# A minibinder for an FG-GAP repeat protein

The target, a sequence from an FG-GAP repeat protein of Candidatus Jettenia: MKLSGIPQVIIKDNTTEVTIRKIKFFGPTYTPKALTTVPDVNSNGIPELAVLGVDKEGNVIVQRRDASNPQLEMNITFFDSNFRPEGITSMQDIDGNGIPEIAVLAIRKSDGVAQVRIRDAVTRVLLKSINYPRN

The starting binder, 78 residues long: MLRRLRRRRRRLREALERAGVRIPIFVDLQLMRDKDGRFYLAFLLPPDYPFTPENEAELDRIARIIRRDPDRYEEEDQ

In silico complex, binder last:
């Protein structure tokens, strides 16, 4: 039995079912939670991958990698350990720089309040923070 | 926004359950297209994912279901 020992994304050609990529994300102490794609910003037509995970200290971190050149990586901290991550998506470029944004949903552990933070995928700048009341 | 962040995995999970796929061993899944329109599936796997023939066959089975499923979570028009 063979284990990866680290989080991975495998990419399969949906027609042939052949695994064409195996891309490692984070390290052995990170817990992966969700995956999204980010529209390709380098003009090669292949979407980038963004993996939402939690490090051993509980920080909520997104790692972005180019699917064509996976050694190009960027880590973006979205929340501290007071939150647990629930979801990730990319969204339309709202700051006008031609680069998509990444939105992460997390739940504050102390009171269950949901929060979405939106950051630019390249500059990492926090663009918006939205709280949702508990139901 | 909140609805968008939550809803995608629900439809995929329901479609897989209807097709008889038991609880999936991957963390998450995304359908991708390249610039030529070719489809790819990206499976997010945890560090303790066992690369056994049974698990590999299950990922291949899931890929076939998605290829044929008219309720694709991103493309309802298939």
């Amino acid at each position: 039995m063979k284990l990866s020992g680290i989080p991975q994304v495998i990419i399969k050609d949906n027609t042939t079912e052949v695994t064409i990529r195996k891309i490692k994300f984070f390290g052995p102490t990170y817990t992966p939670k969700a995956l999204t794609t980010v529209p390709d910003v380098n003009s090669n037509g292949i979407p980038e991958l963004a993996v939402l995970g939690v490090d051993k200290e509980g920080n909520v971190i997104v790692q972005r990698r180019d699917a064509s050149n996976p050694q190009l990586e960027m880590n973006i901290t979205f929340f501290d350990s007071n939150f647990r991550p629930e979801g990730i998506t990319s969204m339309q470029d709202i700051d006008g720089n031609g680069i998509p944004e990444i939105a992460v949903l997390a739940i504050r552990k102390s009171d269950g309040v949901a929060q979405v933070r939106i950051r630019d995928a390249v500059t990492r700048v926090l663009l918006k923070s939205i709280n949702y009341p508990r139901n | 926004m909140l609805r968008r962040l939550r809803r995608r995995r629900r439809r995929l999970r329901e479609a897989l359950e209807r097709a008889g796929v038991r609880i999936p061993i991957f963390v998450d899944l995304q359908l991708m297209r390249d610039k030529d329109g070719r489809f790819y599936l990206a499976f997010l796997l945890p560090p303790d994912y066992p690369f056994t023939p049974e698990n590999e066959a299950e990922l291949d089975r899931i890929a076939r279901i998605i290829r044929r499923d008219p309720d694709r979570y991103e493309e309802e028009d298939q």

In the starting model, the binder's second strand paired with target residues Q8 to K12, while its first strand lay against target P32 to L35. Helix 1 covered the target surface around G87 and L105, and helix 2 faced target K12, N14 and E17.

All structures and binding outcomes here were computed, not measured. Each candidate was made from the baseline, the best design so far, and compared with it. Edits always refer to binder residues.

## F43Q + L44K + L45Y

F43Q + L44K + L45Y scored far below the baseline. In strand 2, F43 and L45 had made backbone hydrogen bonds to target I10 and Q8, while L44 sat among target V9, P32, A34, L35 and V51. The candidate could not be docked reliably. Burying lysine in that nonpolar pocket was a plausible cost, though no edit was isolated.

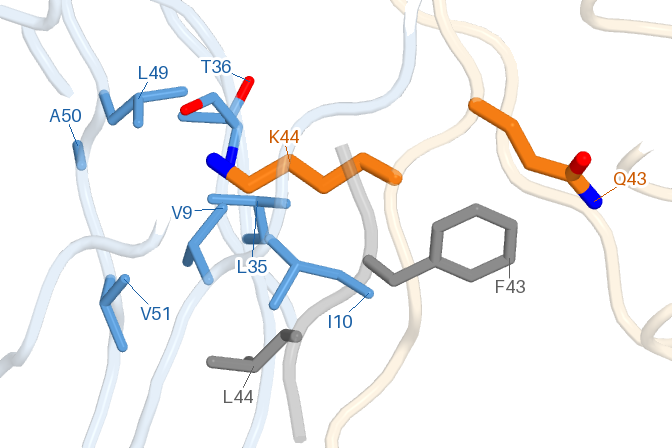
L44K and F43Q on the baseline pose near target V9, I10, L35 and V51, with old side chains gray, new ones orange and target residues blue. Dashes in these pictures mark polar contacts in a single prediction; some don't hold up in repeat predictions, and the text doesn't count them.

## L2M + L5R + D34R

L2M + L5R + D34R scored level with the baseline. In helix 1, M2 took over much of L5's packing on target G87, I88, T89 and L105, while R5 hydrogen-bonded to target L35, T36 and I88. R34, in strand 1, gained a salt bridge to target D13. Gains and losses may have cancelled.

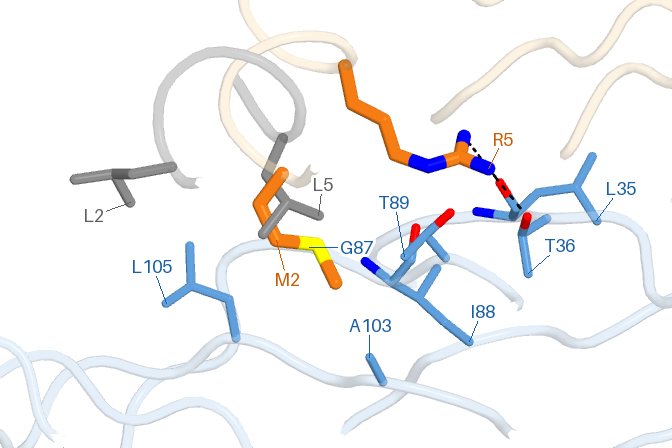
L5R and L2M near target L35, T36, I88 and L105, with the old binder laid onto the new pose.

## R6I

R6I made no appreciable difference. The helix 1 arginine had only grazed target L105, I107 and A114, and isoleucine merely brushed L105, apparently too peripheral to benefit from being nonpolar.

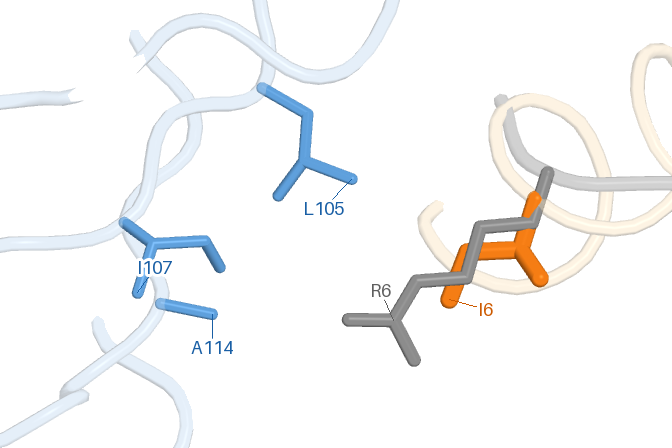
R6I beside target L105, I107 and A114.

## R38L + L41M + R64L

R38L + L41M + R64L scored below the baseline. In strand 2, position 38 lost a faint contact with target D13, while M41 kept leucine's backbone bond to target K12 and packing on N14. In helix 2, L64 gave up a salt bridge to target E17. This candidate alone could not show which change mattered.

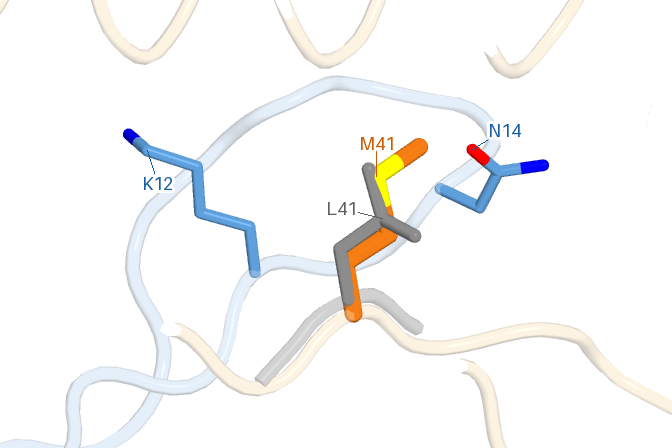
L41M beside target K12 and N14.

## R64L

On its own, R64L matched the baseline. Leucine barely reached target E17, so the salt bridge seemed dispensable, perhaps because binder R67 also paired with E17. The previous drop therefore probably involved R38L or L41M, although their contacts did not explain it.

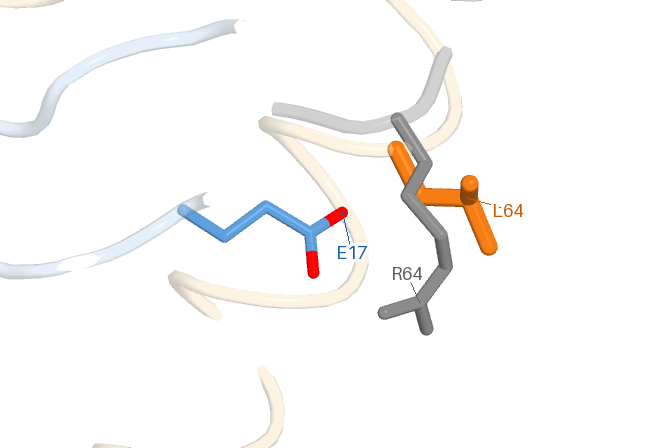
R64L beside target E17.

## R33E

With R33E, the candidate scored about even with the baseline. Both side chains at this strand 1 position only skimmed target P47, so reversing the charge probably had little to act on.

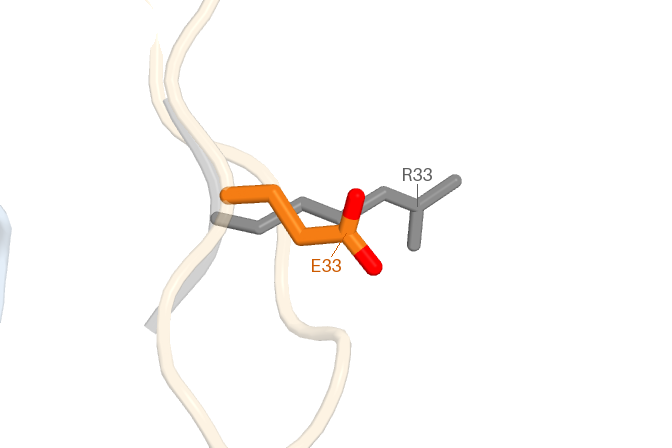
R33E, with no target residue close enough to be drawn.

## D28N + L45N + D48P

D28N + L45N + D48P fell far below the baseline. D28, in strand 1, had hydrogen-bonded to the backbone of target L35; L45 had packed on target I10; and loop residue D48 had grazed target L3. No dependable pose emerged. Asparagine would cover I10 poorly, but the other edits could also have contributed.

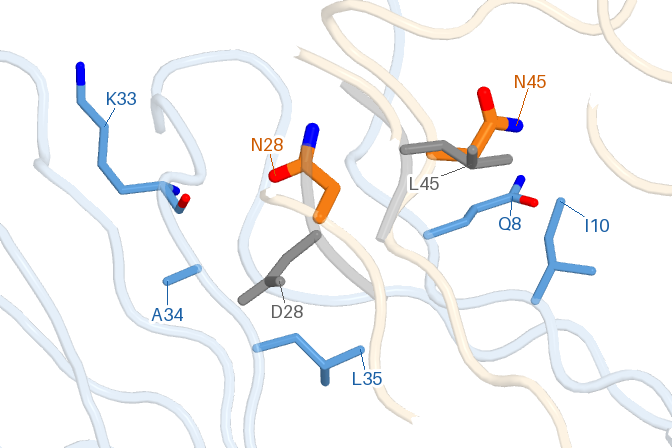
L45N and D28N near target Q8, I10, A34 and L35.

## R6Y + L44T + F51L

R6Y + L44T + F51L scored well below the baseline, a large loss. Y6 gained packing on target L105, but T44 retained only target V9 from leucine's pocket. Loop residue 51 left target K2, S4 and Q8 for K22. An underfilled pocket was a likely contributor, though the loop had shifted too.

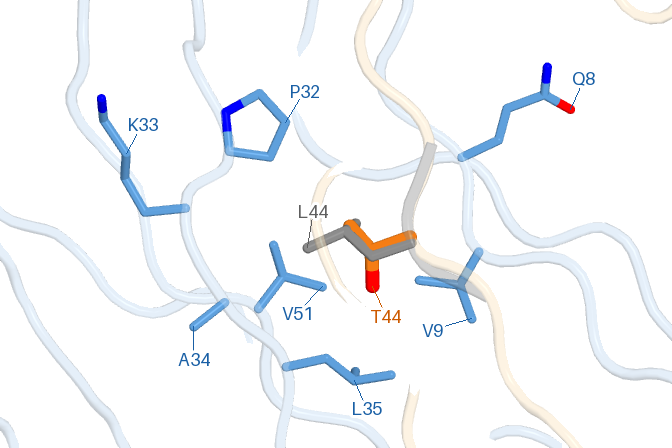
L44T among target V9, P32, A34, L35 and V51.

## L2I

L2I left the baseline's standing unchanged. Isoleucine packed on target L105 and Y132 just as leucine had, suggesting that this helix 1 position tolerated either branching pattern.

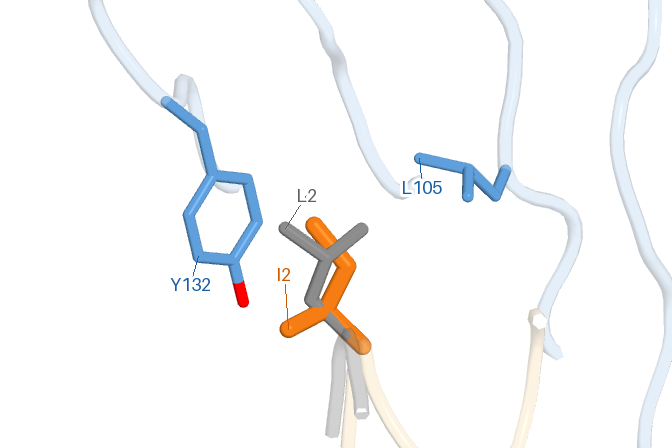
L2I against target L105 and Y132.

## L44N + P50R + D60N

The candidate with L44N + P50R + D60N scored far below the baseline. It put a polar amide at the pocket position, replaced a loop proline that had touched target M1 and L3, and removed helix 2's charge partner for target K12. Its placement was uncertain. Loss of L44 had again accompanied a steep decline, though never alone.

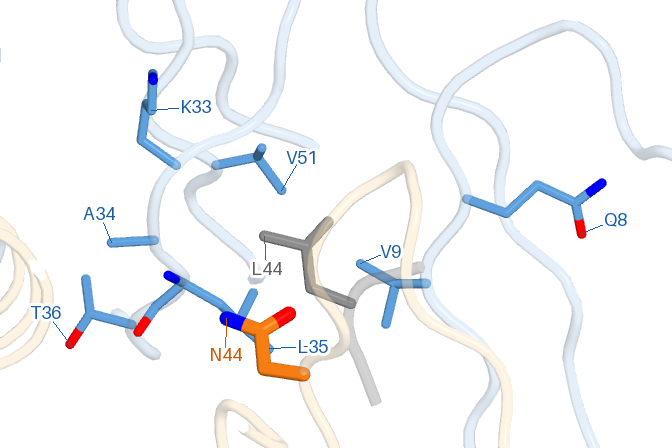
L44N on the baseline pose near target V9, A34, L35 and V51.

## Y40K

Y40K scored on a par with the baseline. Lysine preserved this strand 2 position's packing on target I11 and I20 but lost K12 and D13. Its long aliphatic stem may have substituted adequately for the ring.

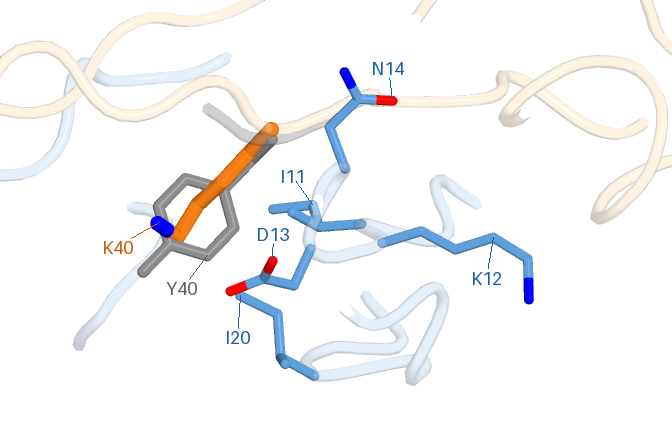
Y40K near target I11, K12, D13 and I20.

## R9K + A42D + L45I

R9K + A42D + L45I landed far below the baseline, and no trustworthy pose was found. R9, in helix 1, had made only slight contacts. A42, in strand 2, had lain near target V9, I11, L35 and L49, poor surroundings for a carboxylate. Isoleucine might also have disturbed L45's fit against target I10.

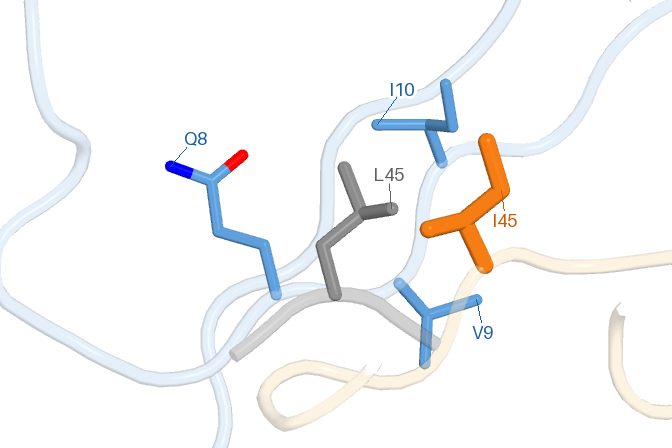
L45I on the baseline pose beside target Q8, V9 and I10.

## L5F

L5F scored above the baseline and replaced it. Phenylalanine kept this helix 1 position's contacts with target G87, I88, T89 and L105, reaching A103 while losing V116. A broad ring probably filled the space over the glycine better than leucine did. Binder E75 also gained a hydrogen bond to target T89.

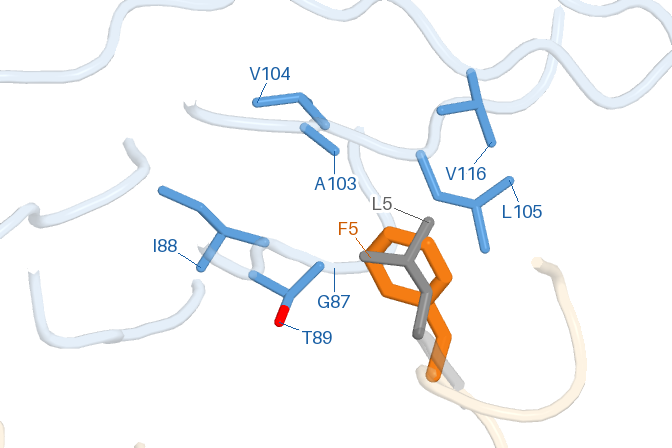
L5F against target G87, I88, T89, A103 and L105.

## V27A + L45A + F51M

V27A + L45A + F51M scored far below the new baseline. A27, in strand 1, largely withdrew from target P32 and K33. A45 kept the backbone bond to target Q8 but no longer covered I10, which M51 now contacted in place of L3. Strand pairing apparently could not make up for lost side-chain packing.

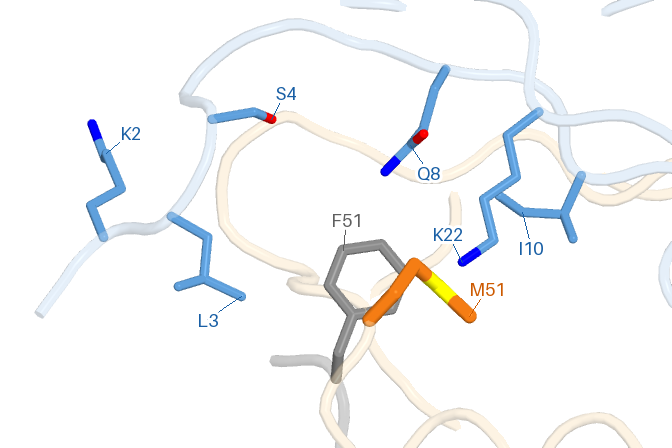
F51M near target K2, L3, Q8 and I10.

## L2V + P50W + F51Q

L2V + P50W + F51Q scored neither above nor below the baseline. V2 kept target Y132 but lost L105. W50 packed on target K2 and L3, where the baseline's proline had no steady contact, and Q51 traded packing on L3 for a backbone bond to K2. The loop seemed able to engage the target in several ways.

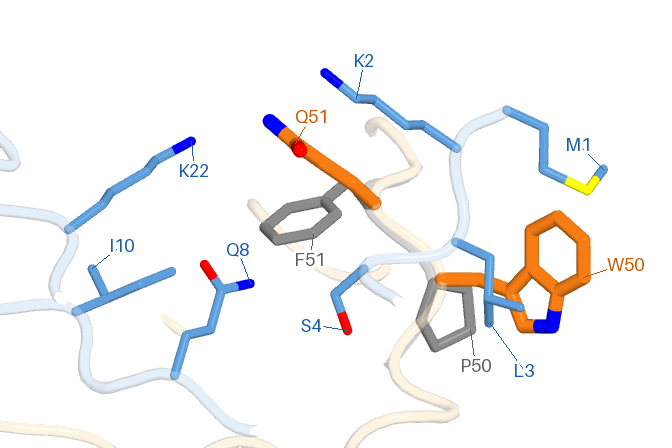
F51Q and P50W near target M1, K2, L3 and S4.

## R8E + F39Y + A63V

R8E + F39Y + A63V scored above the baseline and was carried forward. In helix 1, E8 lost arginine's hydrogen bond to target L35, while Y39 in strand 2 kept phenylalanine's contacts with target N14. In helix 2, V63 packed on target K12, N14 and E17, where alanine had barely met N14. Binder F5 added target V104 and V116, and E75 lost its bond to T89. The extra packing offered an explanation, but no single edit could be credited.

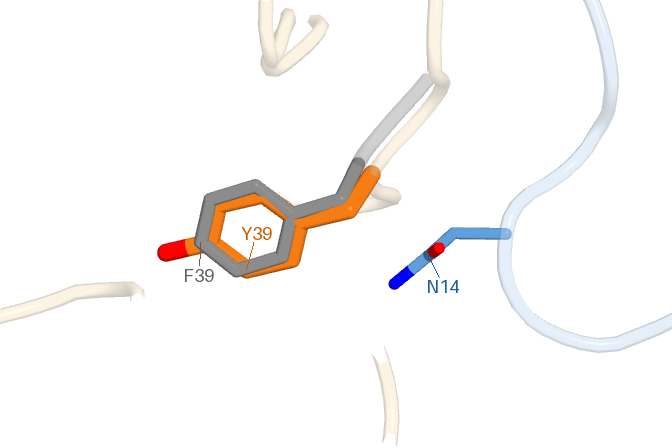
F39Y beside target N14.

## The resulting design

The best design combined L5F + R8E + F39Y + A63V. It scored far above the start, with a confidently predicted interface.

Its sequence: MLRRFRRERRRLREALERAGVRIPIFVDLQLMRDKDGRYYLAFLLPPDYPFTPENEAELDRIVRIIRRDPDRYEEEDQ

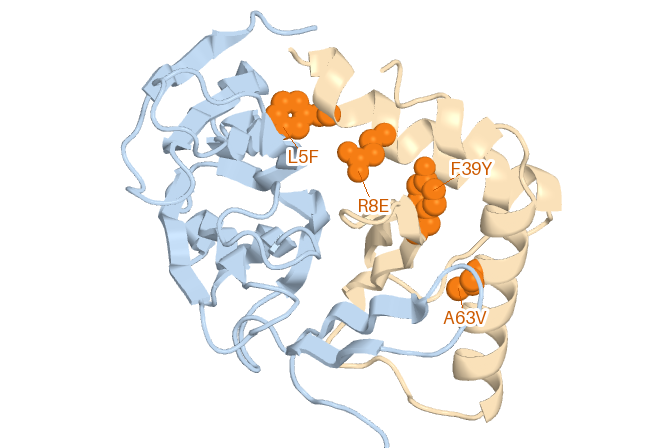
The final complex, with the target pale blue, the binder pale orange and side chains changed from the start as orange spheres.

## What this target wants

The predictions favored a binder strand paired with target Q8, I10 and K12 and backed by nonpolar side chains: L44 in the pocket around target P32, A34, L35 and V51, and L45 over target I10. Every candidate that replaced either leucine scored far below its baseline, although all carried other edits. The models argued for keeping both, along with V27 and D28 against target P32 to L35, and for avoiding charge at binder positions 42 and 44.

At binder position 5, the predictions favored phenylalanine over target G87 and L105, the only edit to improve the design by itself. Valine at 63, packed against target K12, N14 and E17, was favored as part of a group with E8 and Y39.

Binder positions 2, 6, 33, 40 and 64 tolerated substitution, and the loop at 50 and 51 accepted one new pair. Salt bridges gained or lost at the rim seemed to matter less to predicted binding than well-filled nonpolar surfaces.